# Shaping a helical minibinder against very short patch repair endonuclease

Very short patch repair endonuclease is a bacterial enzyme that nicks DNA at T:G mismatches.

Target sequence: MADSLSPEGRSQLMSRVRGKGNQSTEMRMIAILRDAGITGWRRNQDLAGRPDFLFRPERVALFVDGCFWHGCPKCYRRPKSNQAFWDEKIRKNTARDRAVNRELKRKGWIVVRVWEHELKAPGKVAGKIRRALSRS

Starting binder, 94 residues: DPIFQFFIRALRMLVDEFEEAERRLRRRDAESEREAMREAEALLRELRYMKRLFREQYAGRMSDEDVRELEEIYDLLEELMEQFIRRERRRRAQ

The site on the target included a helical stretch carrying L13, M14 and V17, an aromatic patch formed by F68, W69, F85 and W86, and many basic residues, among them R16, R18, K20, R50, K89 and R96. Three binder helices faced it. Each candidate was compared with the template, the best design up to that point. All structures and binding outcomes described here were computed, not measured.

## F6E

Predicted affinity was lower with F6E. In helix 1 of the binder, F6 had nestled against target F68, W69 and W86. Glutamate kept the backbone hydrogen bond to W69 but gave up the ring contacts and brought a negative charge near target E116. Both changes probably hurt.

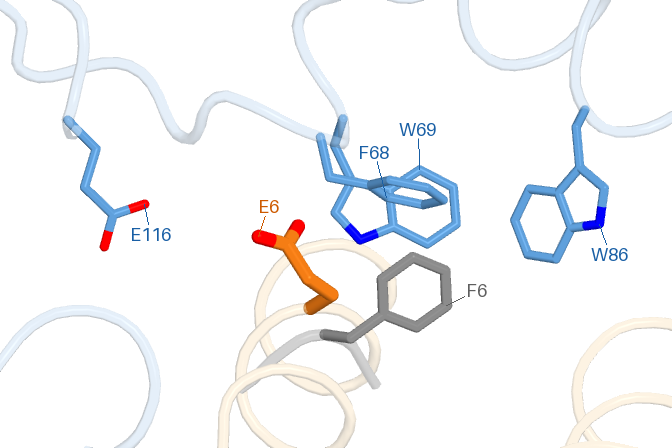
F6E beside target F68, W69, W86 and E116, with the old side chain in gray, the new one in orange and target residues in blue. In every panel, a dashed line is a polar contact in that particular model; the text counts only contacts that most of the models share.

## Q57M

The calculation disfavored Q57M, in helix 2. The glutamine had only grazed target S81 and N82, and methionine found no lasting partner. A polar group may suit this edge of the site, but such faint contacts explained little.

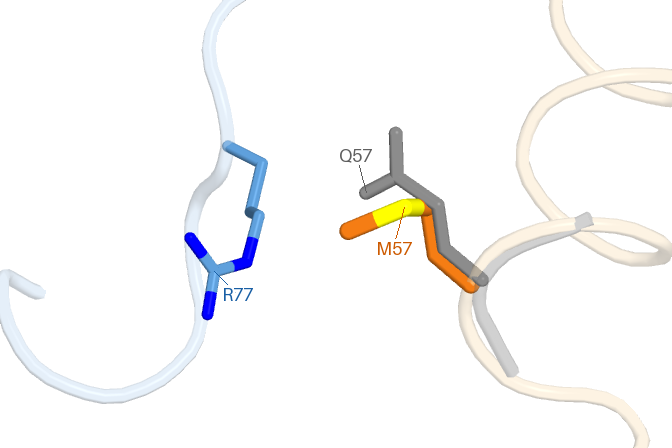
Q57M near target R77, with the old binder superposed on the new pose.

## Q57H

Q57H ranked worse than the template. Histidine also failed to engage the target, so polarity alone was not enough. Further away, binder Q5 and F6 lost hydrogen bonds to target K20 and W69, and binder M13 left target H70. These losses suggested a subtle reseating of helix 1.

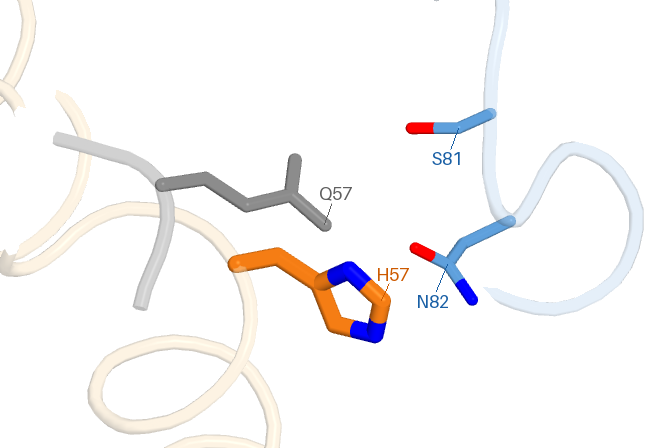
Q57H with target S81 and N82.

## I8Y and E17W

Combining I8Y and E17W in helix 1 made predicted affinity far lower. Binder I8 had rested against target K20, while E17 had formed a salt bridge with target K89 and touched R96. The candidate could not be placed reliably, so its contacts were unknown. Added bulk or lost charge might have been responsible, and neither mutation could be singled out.

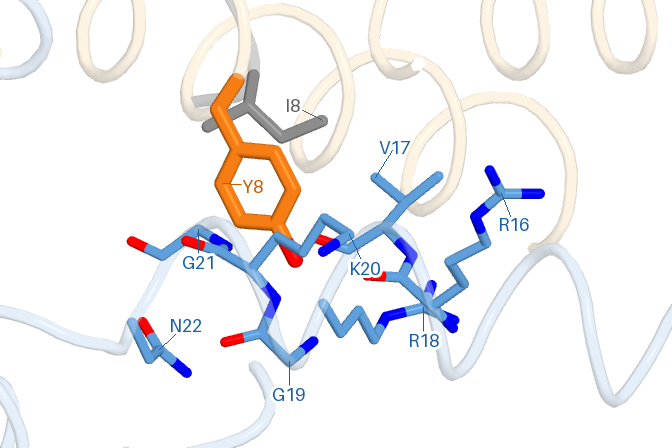
I8Y near target R16 through N22, with the variant superposed on the earlier design's pose.

## M13F and E46Y

With M13F and E46Y, the modelled interaction got weaker. Binder M13 had lain against target W69, H70 and N93, whereas phenylalanine met W69 and W86. In helix 2, tyrosine traded the contact of E46 with target F85 and its salt bridge to K89 for contacts with F68, W69, P79 and W86.

The pose shifted, binder F6 came away from target W69, and binder Q5 lost its hydrogen bond to target K20. The extra rings seemed to disrupt an aromatic patch that was already well occupied.

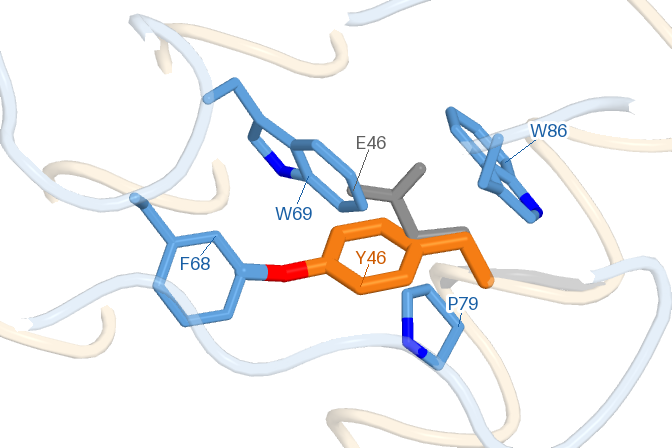
E46Y among target F68, W69, P79 and W86, with the old binder superposed on the new pose.

## Y49F

The calculation favored Y49F, in helix 2. Removing the hydroxyl cost a hydrogen bond to target N82, but the ring stayed against N82 and F85, and nearby binder E46 gained a salt bridge to target K92. The ring was apparently what mattered, perhaps because an exposed hydrogen bond gains little over one made with water. This candidate became the template.

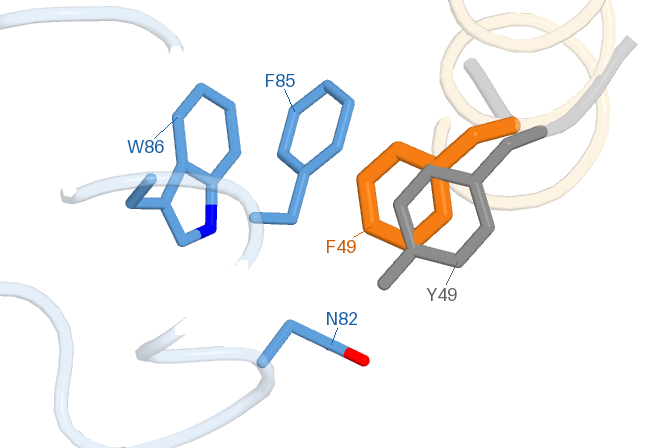
Y49F beside target N82, F85 and W86.

## F4Y and E72I

The predicted effect of F4Y with E72I was negative. Near the start of helix 1, tyrosine only brushed target K20, where phenylalanine had sat closely. In helix 3, isoleucine gave up the salt bridge to target R16 and made no persistent contact. The hydrogen bonds from binder Q5 and F6 also disappeared. Either mutation could have caused the decline.

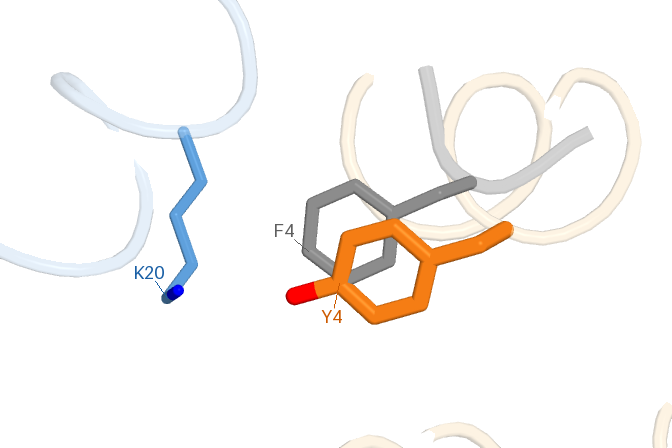
F4Y next to target K20.

## M13S

M13S ranked far worse. The binder's methionine had reached target W69 and N93, while serine made only glancing contact with K89, N93 and R96. A short polar side chain probably left a gap beside the tryptophan that the long, flexible methionine had filled.

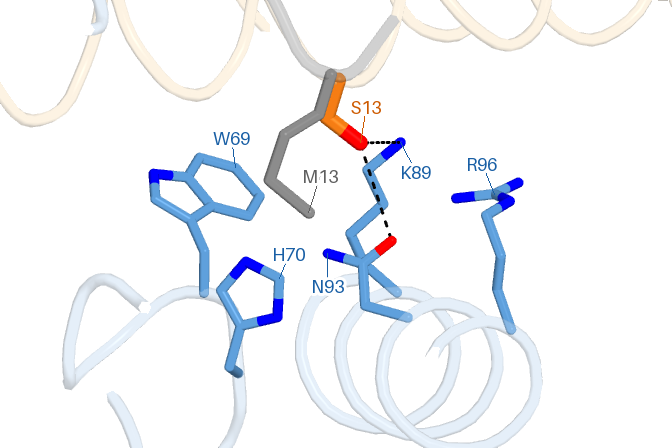
M13S with target W69, H70, K89, N93 and R96.

## Q83L

Predicted affinity was essentially unchanged by Q83L, and the template stayed. In helix 3, leucine touched target L5 just as glutamine had. Making this peripheral contact more hydrophobic brought no evident benefit.

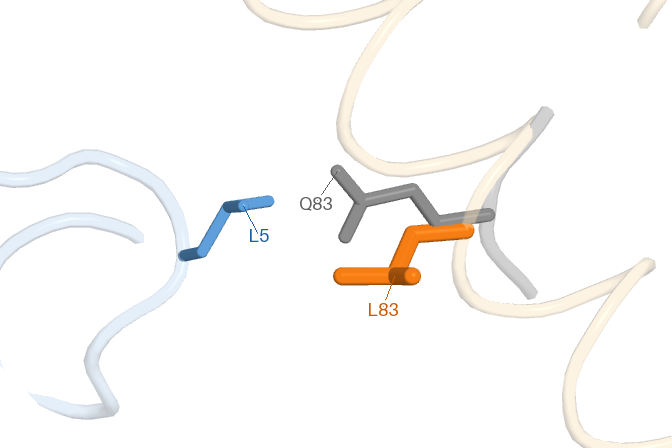
Q83L next to target L5.

## L14S and R24L

Together, L14S and R24L gave higher predicted affinity. Neither helix 1 position held a stable contact with the target before or after. Elsewhere, binder I8 and I73 gained contact with target V17, while binder L77 lost target M14. The effect was presumably indirect, perhaps through how the binder's helices settled together, and could not be assigned to one mutation. Both were carried into the new template.

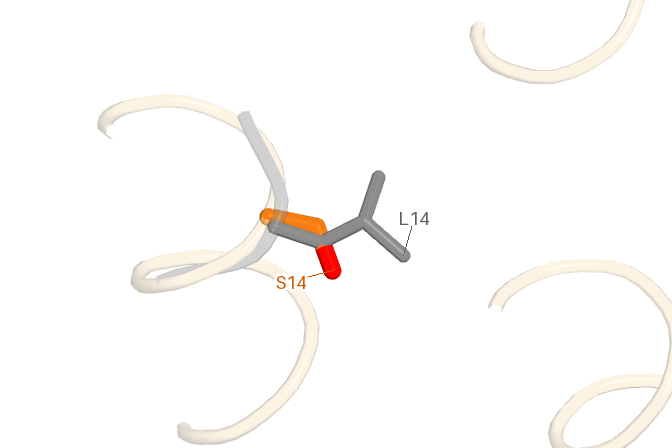
L14S, with no target residue near enough to be drawn.

## E20D

E20D ranked about level with the template and was not kept. Aspartate at this helix 1 position preserved the salt bridge to target R96 despite being one methylene shorter.

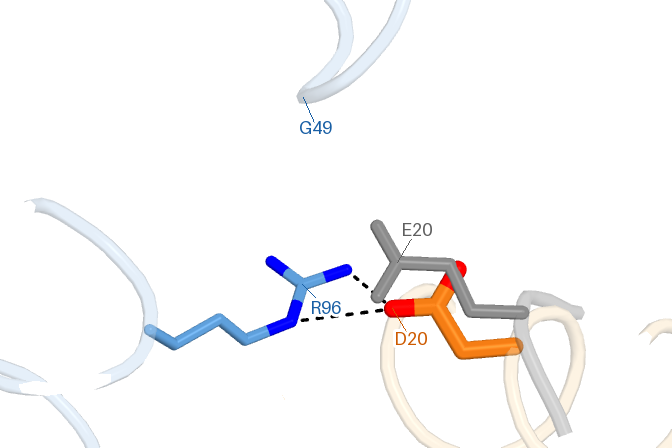
E20D near target G49 and R96.

## A10K and E69M

The pair A10K and E69M weakened the modelled interaction. Lysine retained the helix 1 alanine's contact with target W69 but pressed a positive charge against target K89. In helix 3, methionine still touched target K20 but could not replace the salt bridges from binder E69 to R16 and K20. Binder I73 also lost target R16. Both mutations made the binder more positive against a basic surface, a plausible cause, though their shares were unresolved.

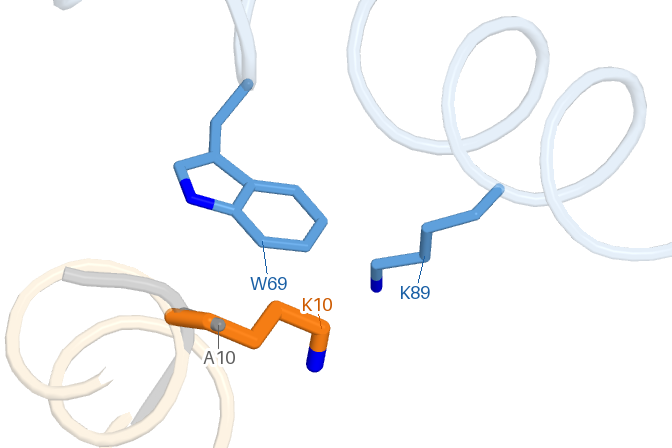
A10K beside target W69 and K89.

## E20R

The predicted effect of E20R was roughly neutral, so the template stood. Arginine replaced the salt bridge to target R96 with a nearby like charge. Since glutamate, aspartate and arginine all fared similarly, this pairing probably contributed little, perhaps because the side chains could move apart into solvent.

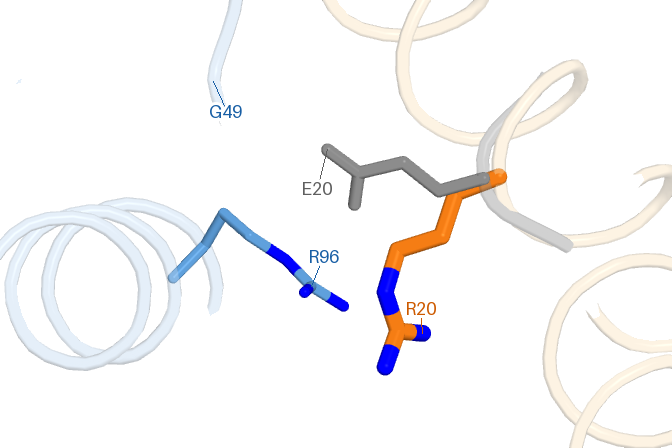
E20R near target G49 and R96.

## L77R

L77R, in helix 3, was disfavored by the calculation. Arginine still touched target L13, as leucine had, but introduced a charge beside a hydrophobic surface. Helix 1 also changed: binder L11 gained target V17 as I8 lost it, and binder F6 and R9 lost hydrogen bonds to target W69 and S24. The mutation may have disturbed how both helices sat.

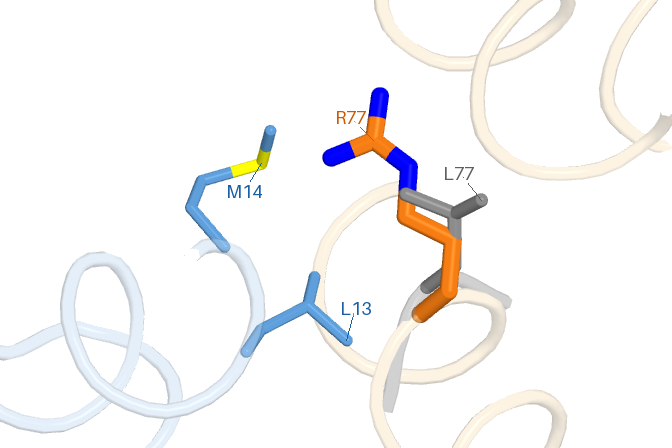
L77R beside target L13 and M14.

## R12V

The modelled interaction got stronger with R12V. In helix 1, arginine had touched target R18 and N22, hydrogen-bonded to N22 and formed a salt bridge with D52. Valine gave up the polar bonds and fitted against target V17, R18 and G21, while binder F18 and L77 picked up target M14. A compact nonpolar group probably let the helix sit more snugly, and it removed a positive charge beside target R18. R12V joined the template.

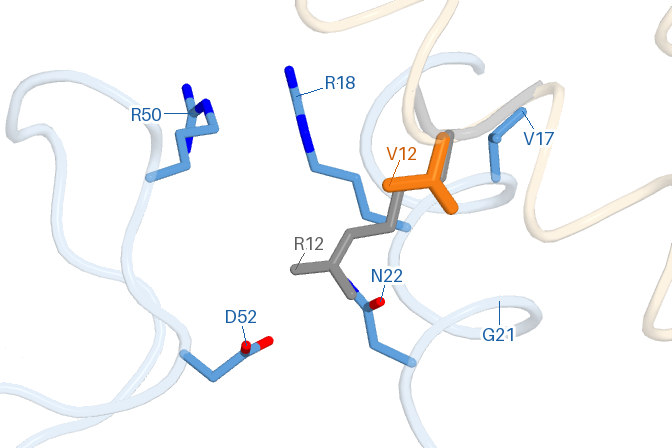
R12V among target V17, R18, G21, N22, R50 and D52.

## Q83H

Q83H left predicted affinity about where it was and was not adopted. Histidine reached target L5, which the glutamine no longer consistently touched in this template. Meanwhile binder L80 lost target L5 and binder L77 lost target M14, so contacts seemed merely to be redistributed.

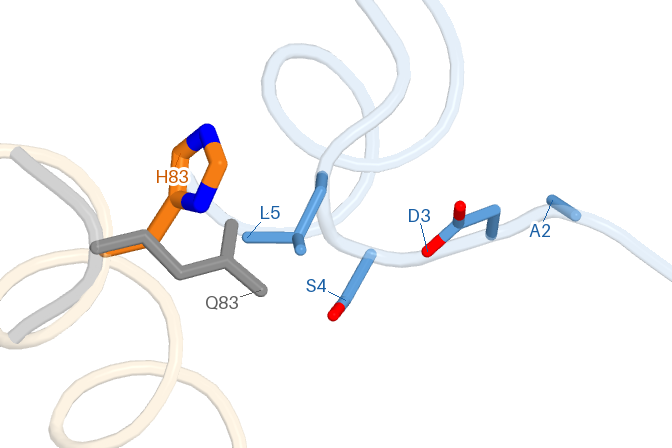
Q83H near target A2, D3, S4 and L5.

## D16N

The calculation had no clear preference for D16N, and the template was retained. In helix 1, asparagine exchanged salt bridges to target R18 and R50 for a hydrogen bond to R18, and binder L77 lost target M14. The charge seemed dispensable, possibly because binder E19 was placed to pair with the same arginines.

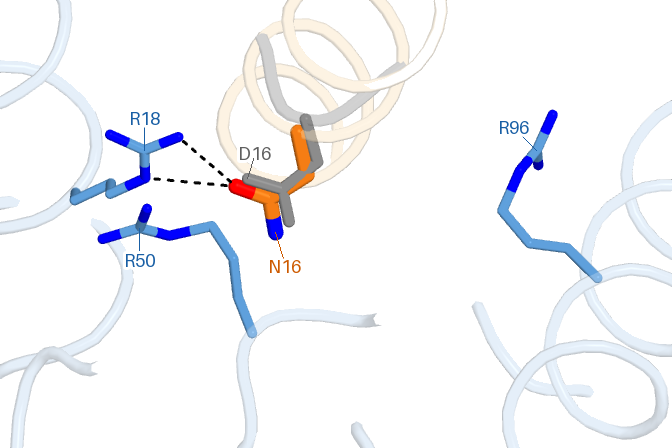
D16N with target R18, R50 and R96.

## M13S on the R12V template

In this background, M13S lowered predicted affinity. Serine hydrogen-bonded to target K89 but abandoned the methionine's contacts with W69 and N93. Binder E20 also lost its salt bridge to target R96, and binder L77 lost target M14. The penalty was smaller than before, but a hydrogen bond apparently could not replace the lost packing.

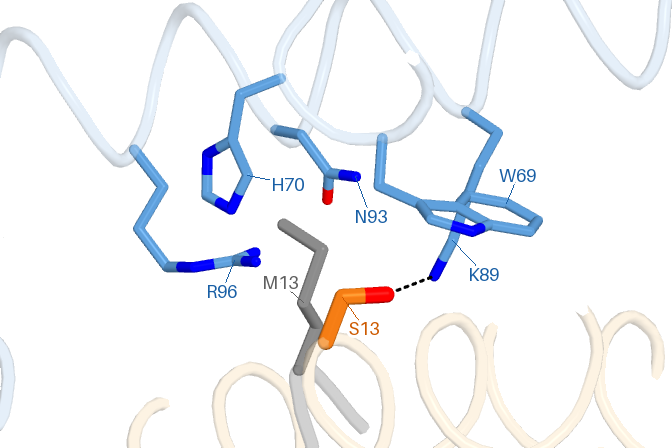
M13S in the R12V template, with target W69, H70, K89, N93 and R96.

## The resulting design and what the target wants

The best design carried R12V, L14S, R24L and Y49F. It ranked far better than the starting binder, and its interface was predicted with confidence.

Final sequence: DPIFQFFIRALVMSVDEFEEAERLLRRRDAESEREAMREAEALLRELRFMKRLFREQYAGRMSDEDVRELEEIYDLLEELMEQFIRRERRRRAQ

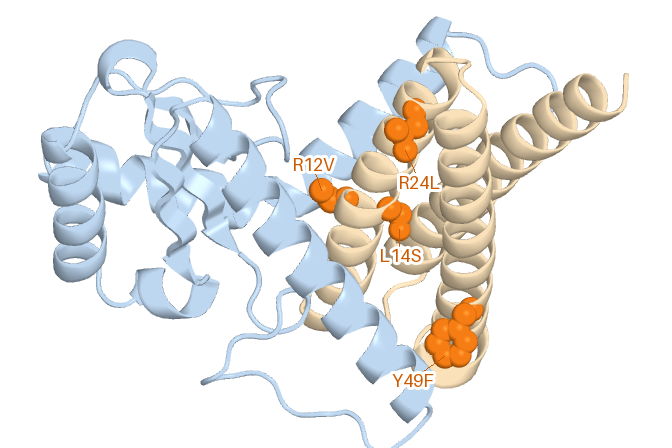
The whole final complex, with the target in pale blue, the binder in pale orange and side chains that differ from the start as orange spheres.

The predictions favored nonpolar cover over the target's aromatic patch. The clearest support was for a ring at binder position 6, against target F68, W69 and W86, and methionine at 13, against W69 and N93. Phenylalanine was preferred to tyrosine at 49, and binder A10, M50 and L53 completed this face. Along the target's helical stretch, the calculation preferred compact valine at 12 and leucine over arginine at 77, with binder I8, V15 and I73 also meeting target V17. Binder S14 and L24 were favored as a pair, without touching the target themselves.

Around this core, binder E17, E46, E69 and E72 paired with target lysines and arginines. Every candidate that replaced one of them ranked worse, though always alongside another mutation, so keeping them acidic was the cautious reading. Binder positions 20 and 83 were tolerant, and 16 accepted asparagine.

The predictions argued against charge at binder positions 6 and 77, serine at 13, replacing Q57 with methionine or histidine, and the paired aromatic additions at 8 and 17 or 13 and 46. In the models, a close nonpolar fit at the center often counted for more than an individual hydrogen bond or salt bridge.